User: How does this minibinder sit on its target, a histidine kinase sequence from Paenibacillaceae?

Target: MIRRQGEKLRSLVSDLNLVSMLEYEMQPIRREPVRLSAIARQAAADMLNGGLDERYKIVLRLADEETQIDGDKRLLLRAIANLMQNSVHHNPEGCRIAIETFLSEDRTLCRLVVRDDGRGIPREQLAELTELPYSSKRKQPPRHGHGLGLPMVARIAKAHHGRLLLDSPDGGGLTAAMEFPAEGA

Starting binder: MNLAIKFLDFVSEIEEELKTKDAEEVYEFLRKEYSKGMIKNILSNFRSQFGDYPEVYEFLKKKL

The two are predicted to dock like this:
Amino acid sequence: MIRRQGEKLRSLVSDLNLVSMLEYEMQPIRREPVRLSAIARQAAADMLNGGLDERYKIVLRLADEETQIDGDKRLLLRAIANLMQNSVHHNPEGCRIAIETFLSEDRTLCRLVVRDDGRGIPREQLAELTELPYSSKRKQPPRHGHGLGLPMVARIAKAHHGRLLLDSPDGGGLTAAMEFPAEGA
Amino acid sequence: MNLAIKFLDFVSEIEEELKTKDAEEVYEFLRKEYSKGMIKNILSNFRSQFGDYPEVYEFLKKKL
């Protein structure tokens, strides 16, 4: 019991520290060529191997054209894991989670997308989801956990010269996309 | 090779091929790339993941 609570506290402190270091651009980025299809496969496989509940299904929809970015594979995998966990926690009844890769028509932008077919979120609430849980801009408490997952993803994307895009179309689930400049752009 | 990665590729191919094929045609396509043994291994380890492809799953189960 005490050991488990200590591990949760250590994990929270680690997450807060990483978010803070990324916010101030103090996190060293170990840049290497990273194929988006490879990290999508790895993140999906890690979730399955970690004992994903049978209520949740995972599918990959990878673009035929491969895209690389210059980035930190470990941080990118952590970002994808956070997006997938967000879909699980927001949808306790289960959902399908698609991990998709996309290359823009002009080949200057690429995306790694985590899309669920769950309950979604009202569009007016989307901007708040990337705010830190103790921010004065947040009008509601975090929907699950400590509220650090999506803020961390947004900051990892920014550290890679990209951004986190959120959408929740009417009658659809939540779509979270990390968008990056394509390598060599 | 990570069996979960093989499963993910396997299901992605099922989803794509079902756009134009029935379950038997999907099976014949999959057998070009996967042995009977590999398919059996995937099915036994990831059964819960096939809920969206019930006709293909039942066909594979009966065929193998």
């Amino acid at each position: 019991m005490i050991r488990r609570q200590g591990e949760k506290l250590r994990s929270l402190v680690s997450d807060l520290n990483l978010v803070s270091m990324l916010e101030y651009e103090m996190q060293p980025i170990r840049r290497e060529p990273v194929r988006l299809s490879a990290i999508a496969r790895q993140a999906a496989a890690d979730m399955l191997n970690g004992g994903l509940d049978e209520r949740y299904k995972i599918v990959l929809r990878l673009a035929d054209e491969e895209t690389q970015i210059d980035g930190d594979k470990r941080l990118l995998l952590r970002a994808i894991a956070n997006l997938m966990q967000n879909s699980v926690h927001h949808n306790p009844e289960g959902c399908r989670i698609a991990i998709e890769t996309f290359l823009s028509e002009d080949r200057t932008l690429c995306r790694l997308v985590v899309r669920d077919d769950g309950r979604g979120i009202p569009r007016e609430q989307l901007a708040e989801l990337t705010e830190l849980p103790y921010s004065s801009k947040r009008k509601q408490p975090p929907r699950h956990g400590h509220g650090l997952g999506l803020p961390m993803v947004a900051r990892i994307a920014k550290a890679h010269h990209g951004r986190l895009l959120l959408d929740s179309p009417d009658g659809g689930g939540l779509t979270a996309a990390m968008e990056f400049p394509a390598e060599g752009a | 090779m990570n069996l979960a990665i093989k499963f993910l590729d396997f299901v992605s191919e099922i989803e794509e091929e079902l756009k134009t094929k029935d379950a038997e045609e999907v099976y014949e396509f999959l057998r070009k790339e996967y042995s009977k043994g590999m398919i059996k291994n995937i099915l036994s380890n990831f059964r819960s993941q096939f809920g969206d492809y019930p006709e293909v799953y039942e066909f594979l189960k009966k065929k193998l």

Expert: All structures and outcomes here are model predictions, so experiments could disagree. The binder's first helix lays Ala4, Phe7 and Leu8 against a hydrophobic patch around target Leu48. Binder Gln49, on helix 4, hydrogen-bonds to the backbone of a target strand, and acidic binder residues pair with target Arg41, Arg61 and Arg96.

User: What happens with Ile5Trp and Glu15Asp in the binder?

Expert: Ile5 grazes target Arg41 and Ala45, while Glu15 pairs with target Arg61. Predicted affinity falls sharply, and no reliable pose emerges. Tryptophan may crowd the target helix, though either edit could be responsible.

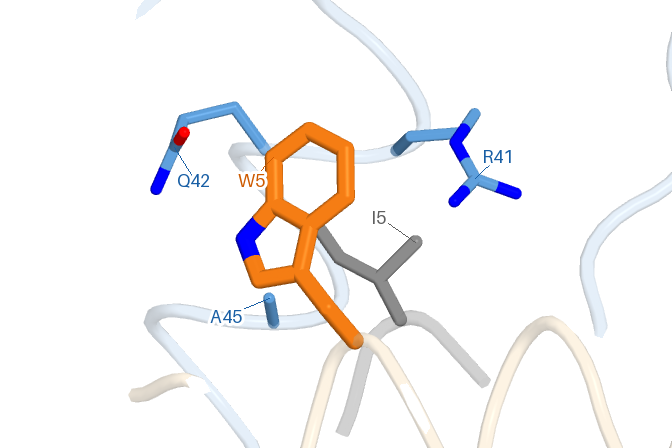
Ile5Trp near target Arg41, Gln42 and Ala45, with the old side chain gray, the new one orange and target residues blue. Dashes in these pictures mark polar contacts in a single prediction; the description keeps to bonds found in a majority of the models.

User: What about Glu16Lys with Gly51Asp?

Expert: Glu16 has no lasting contact, and Gly51 only brushes target Lys57. The modelled interaction gets stronger, making this variant the reference. Asp51 forms a salt bridge with Lys57, and Lys16 just reaches target Asp64. Both plausibly help by placing opposite charges together.

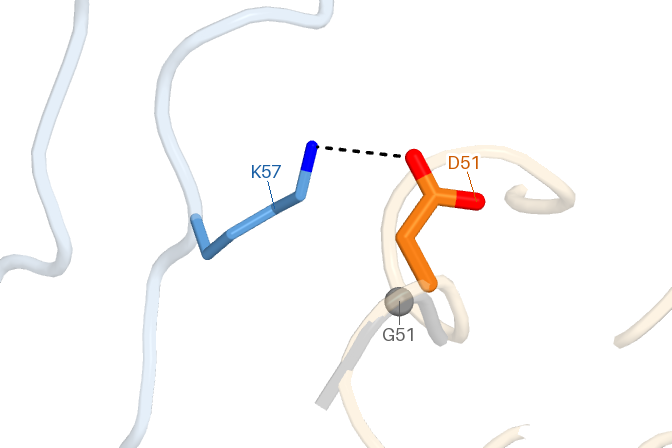
Gly51Asp beside target Lys57.

User: And Glu15Ser with Phe46Tyr?

Expert: In the reference, Glu15 bridges target Arg61 and Arg96, and loop residue Phe46 rests on target Leu48. Computed binding goes down. Tyr46 keeps that contact, but Ser15 merely skims target Val59, so losing the salt bridges is the likelier cause.

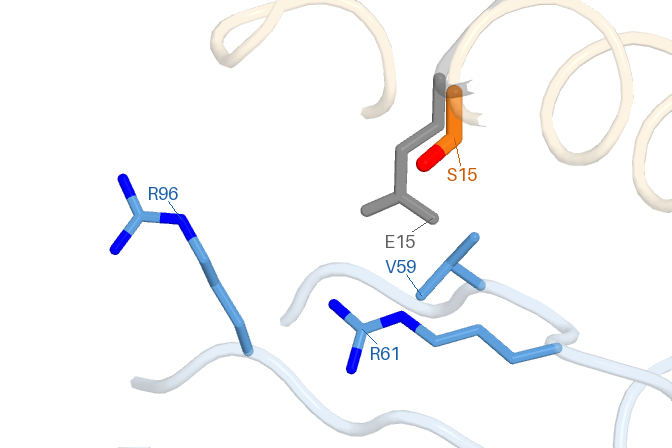
Glu15Ser with target Val59, Arg61 and Arg96.

User: How do Ile5Ala and Gln49Glu fare?

Expert: Ile5 lies against target Ala45. Gln49 touches target Leu48 and Lys57 and hydrogen-bonds to the backbone of target Tyr56 and Ile58. This is a much poorer predicted binder, with no dependable placement. Glutamate lacks glutamine's side-chain hydrogen-bond donor, and alanine offers less packing, so both may cost something.

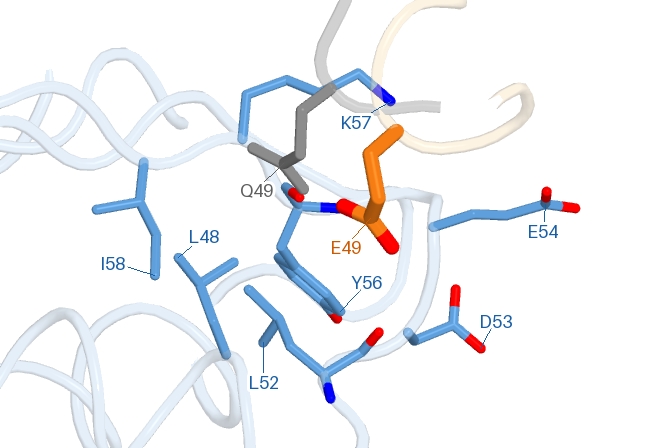
Gln49Glu, overlaid on the earlier pose, near target Tyr56, Lys57 and Ile58.

User: What do Met1Phe and Ser12Phe do?

Expert: Met1 makes no consistent contact, while Ser12 hydrogen-bonds to the backbone of target Leu60. The variant is predicted to bind far worse, and its position is uncertain. A ring at 12 may not fit so near the strand.

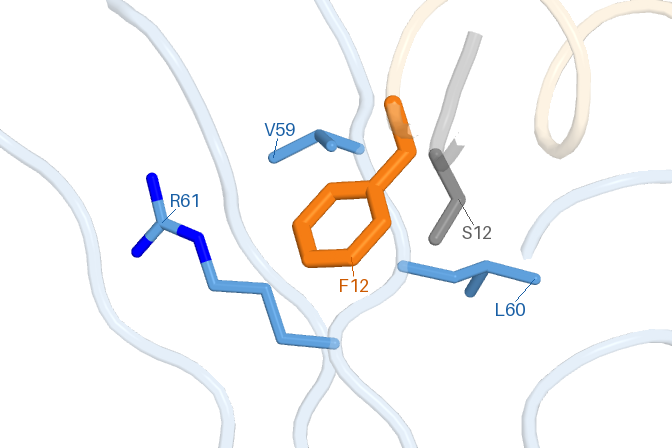
Ser12Phe, overlaid on the earlier pose, near target Val59, Leu60 and Arg61.

User: Suppose the edits are Ser12Ala, Glu15Asp and Asp52Tyr?

Expert: Ser12 has that backbone bond, Glu15 its two arginine partners, and loop residue Asp52 a salt bridge with target Arg96. Predicted affinity rises, and this becomes the reference.

Ala12 nestles against target Leu60, and Asp15 keeps both bridges while touching target Val59. Tyr52 lies against target Lys57 and Arg96 and hydrogen-bonds to target Asp117. Binder Ile5 and Val11 gain contacts, while Phe46 loses its own. Added packing may outweigh the lost polar bonds. Asp15's presence also points to Trp5 as the earlier problem.

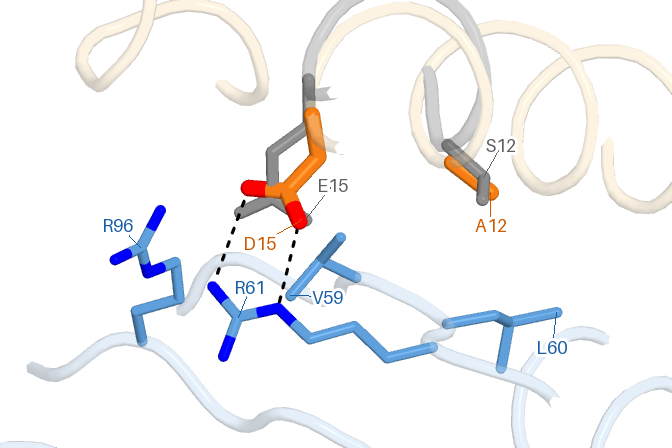
Glu15Asp and Ser12Ala with target Val59, Leu60, Arg61 and Arg96.

User: What about Ala4Thr with Ser48Glu?

Expert: Ala4 sits against target Ala45 and Leu48. Binder Ser48 touches target Glu54, and its backbone hydrogen-bonds to target Lys57. The modelled interaction gets much weaker, leaving no convincing pose. Threonine may be too bulky, and the new glutamate could repel Glu54.

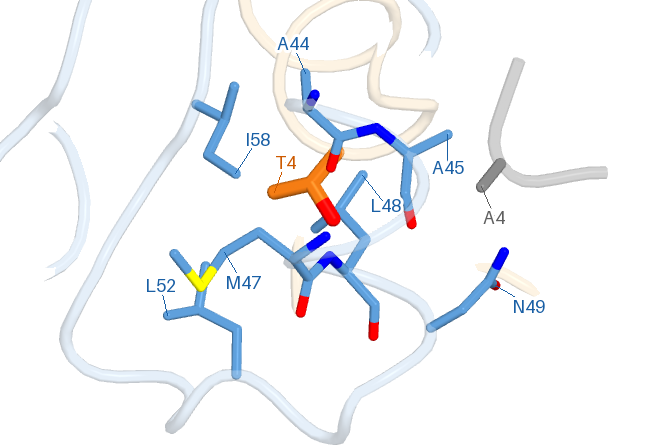
Ala4Thr, overlaid on the earlier pose, near target Ala45 and Leu48.

User: And Lys6Leu with Gln49Tyr?

Expert: Lys6 has no regular partner, while Gln49 bonds to the backbone of target Tyr56 and Ile58. This variant is a poorer predicted binder. Leu6 also lacks a partner, and Tyr49 packs against the strand but keeps only the Ile58 bond. Binder Val11 and Ser48 lose contacts, suggesting that the ring disturbs the fit.

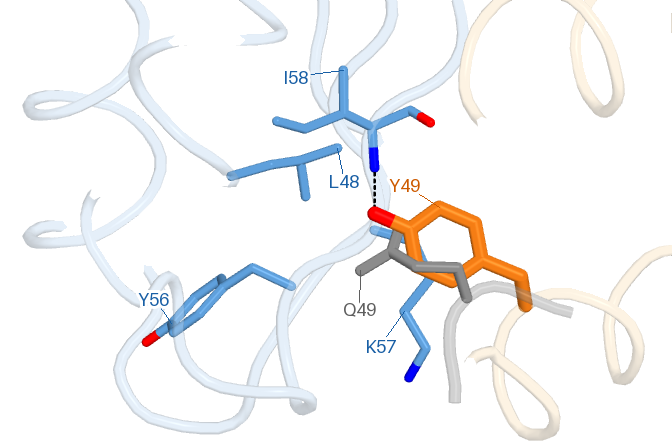
Gln49Tyr with target Leu48, Tyr56, Lys57 and Ile58.

User: How about Phe7Met, Glu24Lys, Met38Glu and Val56Ala?

Expert: Only Phe7 steadily touches the target, at Leu48. Computed binding goes up, and all four edits enter the reference. Met7 still meets Leu48, the other three remain off the interface, and binder Val11 loosens against target Val59. These contacts don't explain the gain.

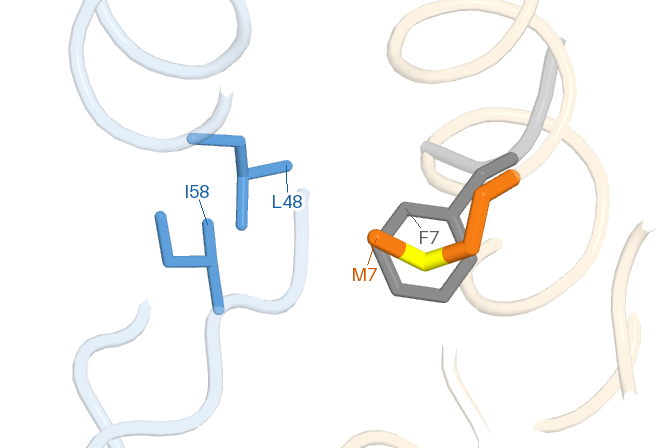
Phe7Met near target Leu48 and Ile58.

User: What follows from Asp9Trp, Val11Trp and Asp51Glu?

Expert: Asp9 pairs with target Arg41, Val11 grazes target Ile58 and Val59, and Asp51 pairs with target Lys57. Predicted affinity falls steeply, with no trustworthy pose. Trp9 gives up a complementary charge, and two large rings may crowd the interface.

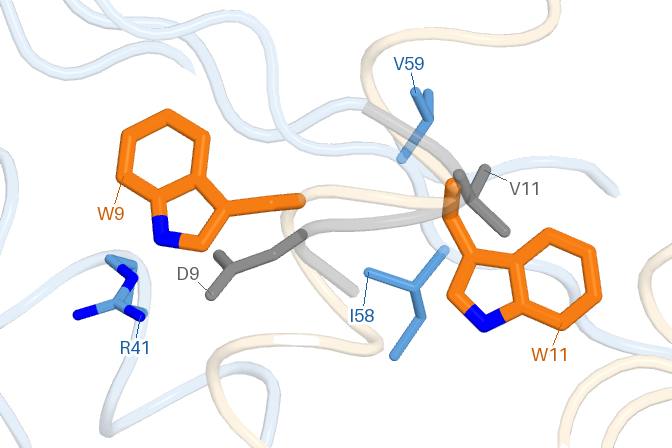
Asp9Trp and Val11Trp, overlaid on the earlier pose, near target Arg41, Ile58 and Val59.

User: And Ile5Val, Asp9Val and Tyr53Phe?

Expert: Ile5 contacts target Ala45, Asp9 bridges to target Arg41, and loop residue Tyr53 hydrogen-bonds to target Arg96. Computed binding goes down a long way, and no clear pose remains. Removing both the carboxylate and the hydroxyl probably costs two polar links.

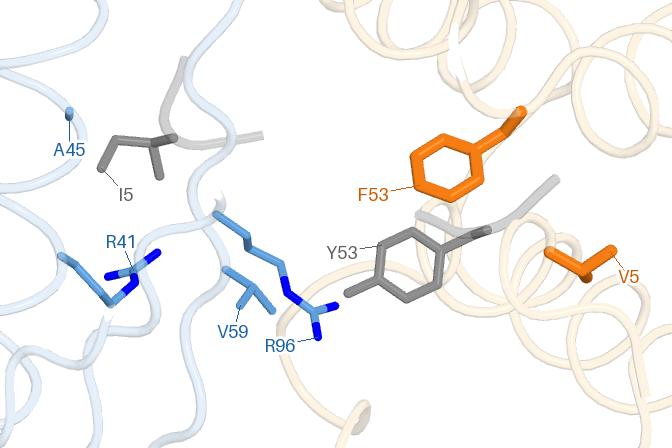
Tyr53Phe and Ile5Val, overlaid on the earlier pose, near target Arg41, Ala45, Val59 and Arg96.

User: What about Ala4Pro, Leu8Ala and Tyr53Arg?

Expert: Ala4 and Leu8 share target Ala45 and Leu48, and Leu8 also reaches target Ala44, Ile58 and Leu60. Tyr53 bonds to target Arg96. The result is a far poorer predicted binder, without a settled position. Alanine could leave a cavity, proline could strain the helix, and arginine could repel Arg96.

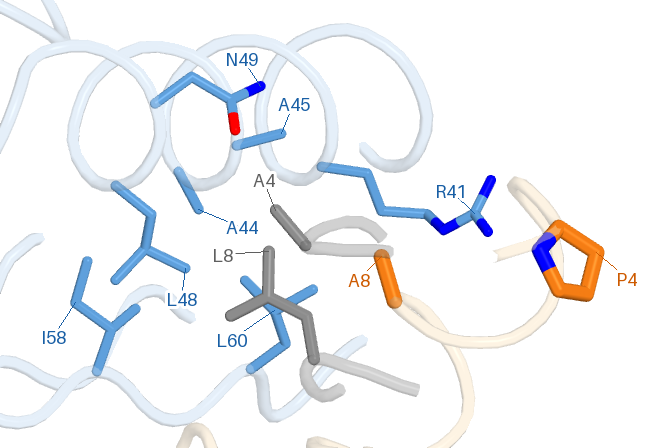
Leu8Ala and Ala4Pro, overlaid on the earlier pose, near target Ala45, Leu48, Ile58 and Leu60.

User: How do Leu8Tyr and Gln49Leu compare?

Expert: Leu8 fills the hydrophobic patch, and Gln49 holds the target strand's backbone. The modelled interaction gets far weaker, and the pose is unresolved. Tyrosine may overfill the space, while leucine's side chain cannot hydrogen-bond.

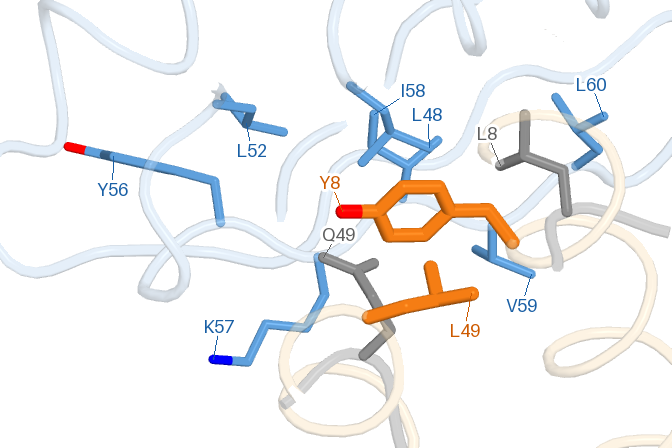
Leu8Tyr and Gln49Leu, overlaid on the earlier pose, near target Leu48, Tyr56, Ile58 and Leu60.

User: What happens with Asn2Asp and Val11Ile?

Expert: Asn2, just before helix 1, has no stable contact, and Val11 skims target Ile58 and Val59. This variant is predicted to bind better and becomes the reference. Asp2 hydrogen-bonds to target Asn49, while Ile11 still only skims the strand. The new bond may explain the gain, though neither edit is tested alone.

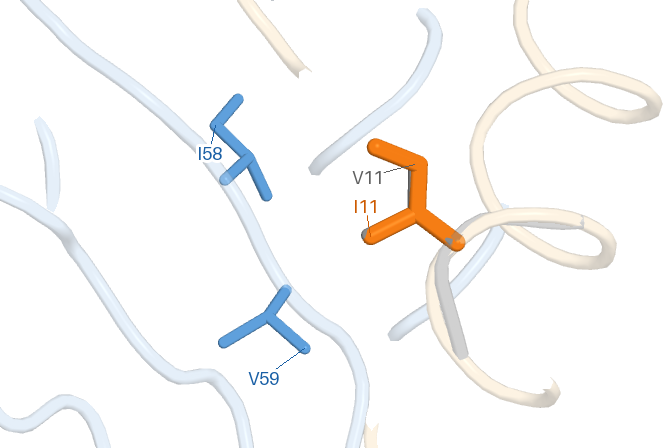
Val11Ile beside target Ile58 and Val59.

User: And Met1Glu, Lys6Leu, Asp15Glu and Ala56Val?

Expert: Met1 brushes target Arg41, and Asp15 touches target Val59 and pairs with target Arg61. Lys6 and Ala56 have no steady partners. Predicted affinity falls. Glu15 bridges target Arg61 and Arg96 but leaves Val59, and the other three make no lasting contact. The cause is unclear, but an extra salt bridge evidently guarantees nothing.

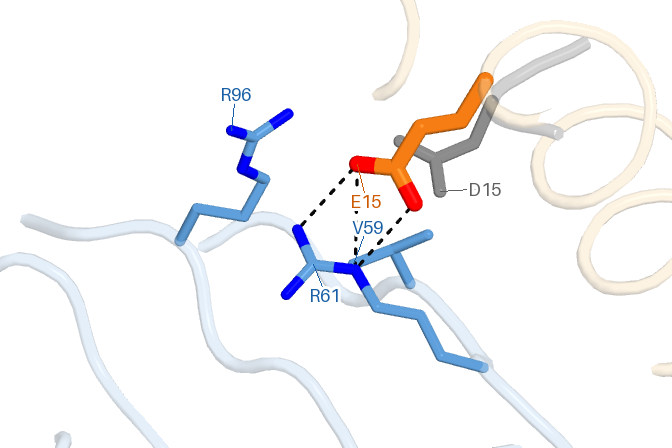
Asp15Glu with target Val59, Arg61 and Arg96.

User: Which design comes out best?

Expert: The reference that gained Asn2Asp and Val11Ile. It has a confident modelled interface and is predicted to bind far better than the start.

Its sequence: MDLAIKMLDFIAEIDKELKTKDAKEVYEFLRKEYSKGEIKNILSNFRSQFDYYPEAYEFLKKKL

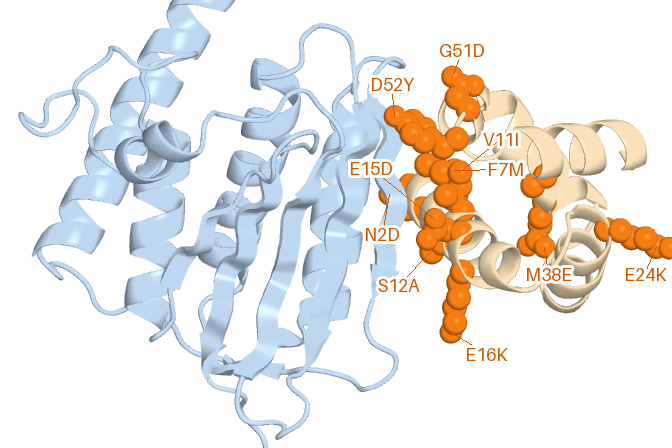
The final complex, with the target pale blue, the binder pale orange and side chains that differ from the start as orange spheres.

User: What does this target want from a binder?

Expert: Every variant combines edits, so individual preferences are inferences. The predictions favor binder Leu8 in the patch around target Leu48, flanked by hydrophobic Ile5 and Met7 and small alanines at 4 and 12. Binder Gln49 supplies an amide for the strand backbone, while tyrosines at 52 and 53 reach target Asp117 and Arg96.

Around the rim, they favor binder aspartates at 2, 9, 15 and 51, facing target Asn49, Arg41, Arg61 and Lys57, and binder Lys16 facing target Asp64. They argue against large rings at binder positions 5, 8, 9, 11 and 12, shrinking Leu8, replacing Gln49, removing the acid at 9 or 15, or placing like charges opposite target Glu54 and Arg96.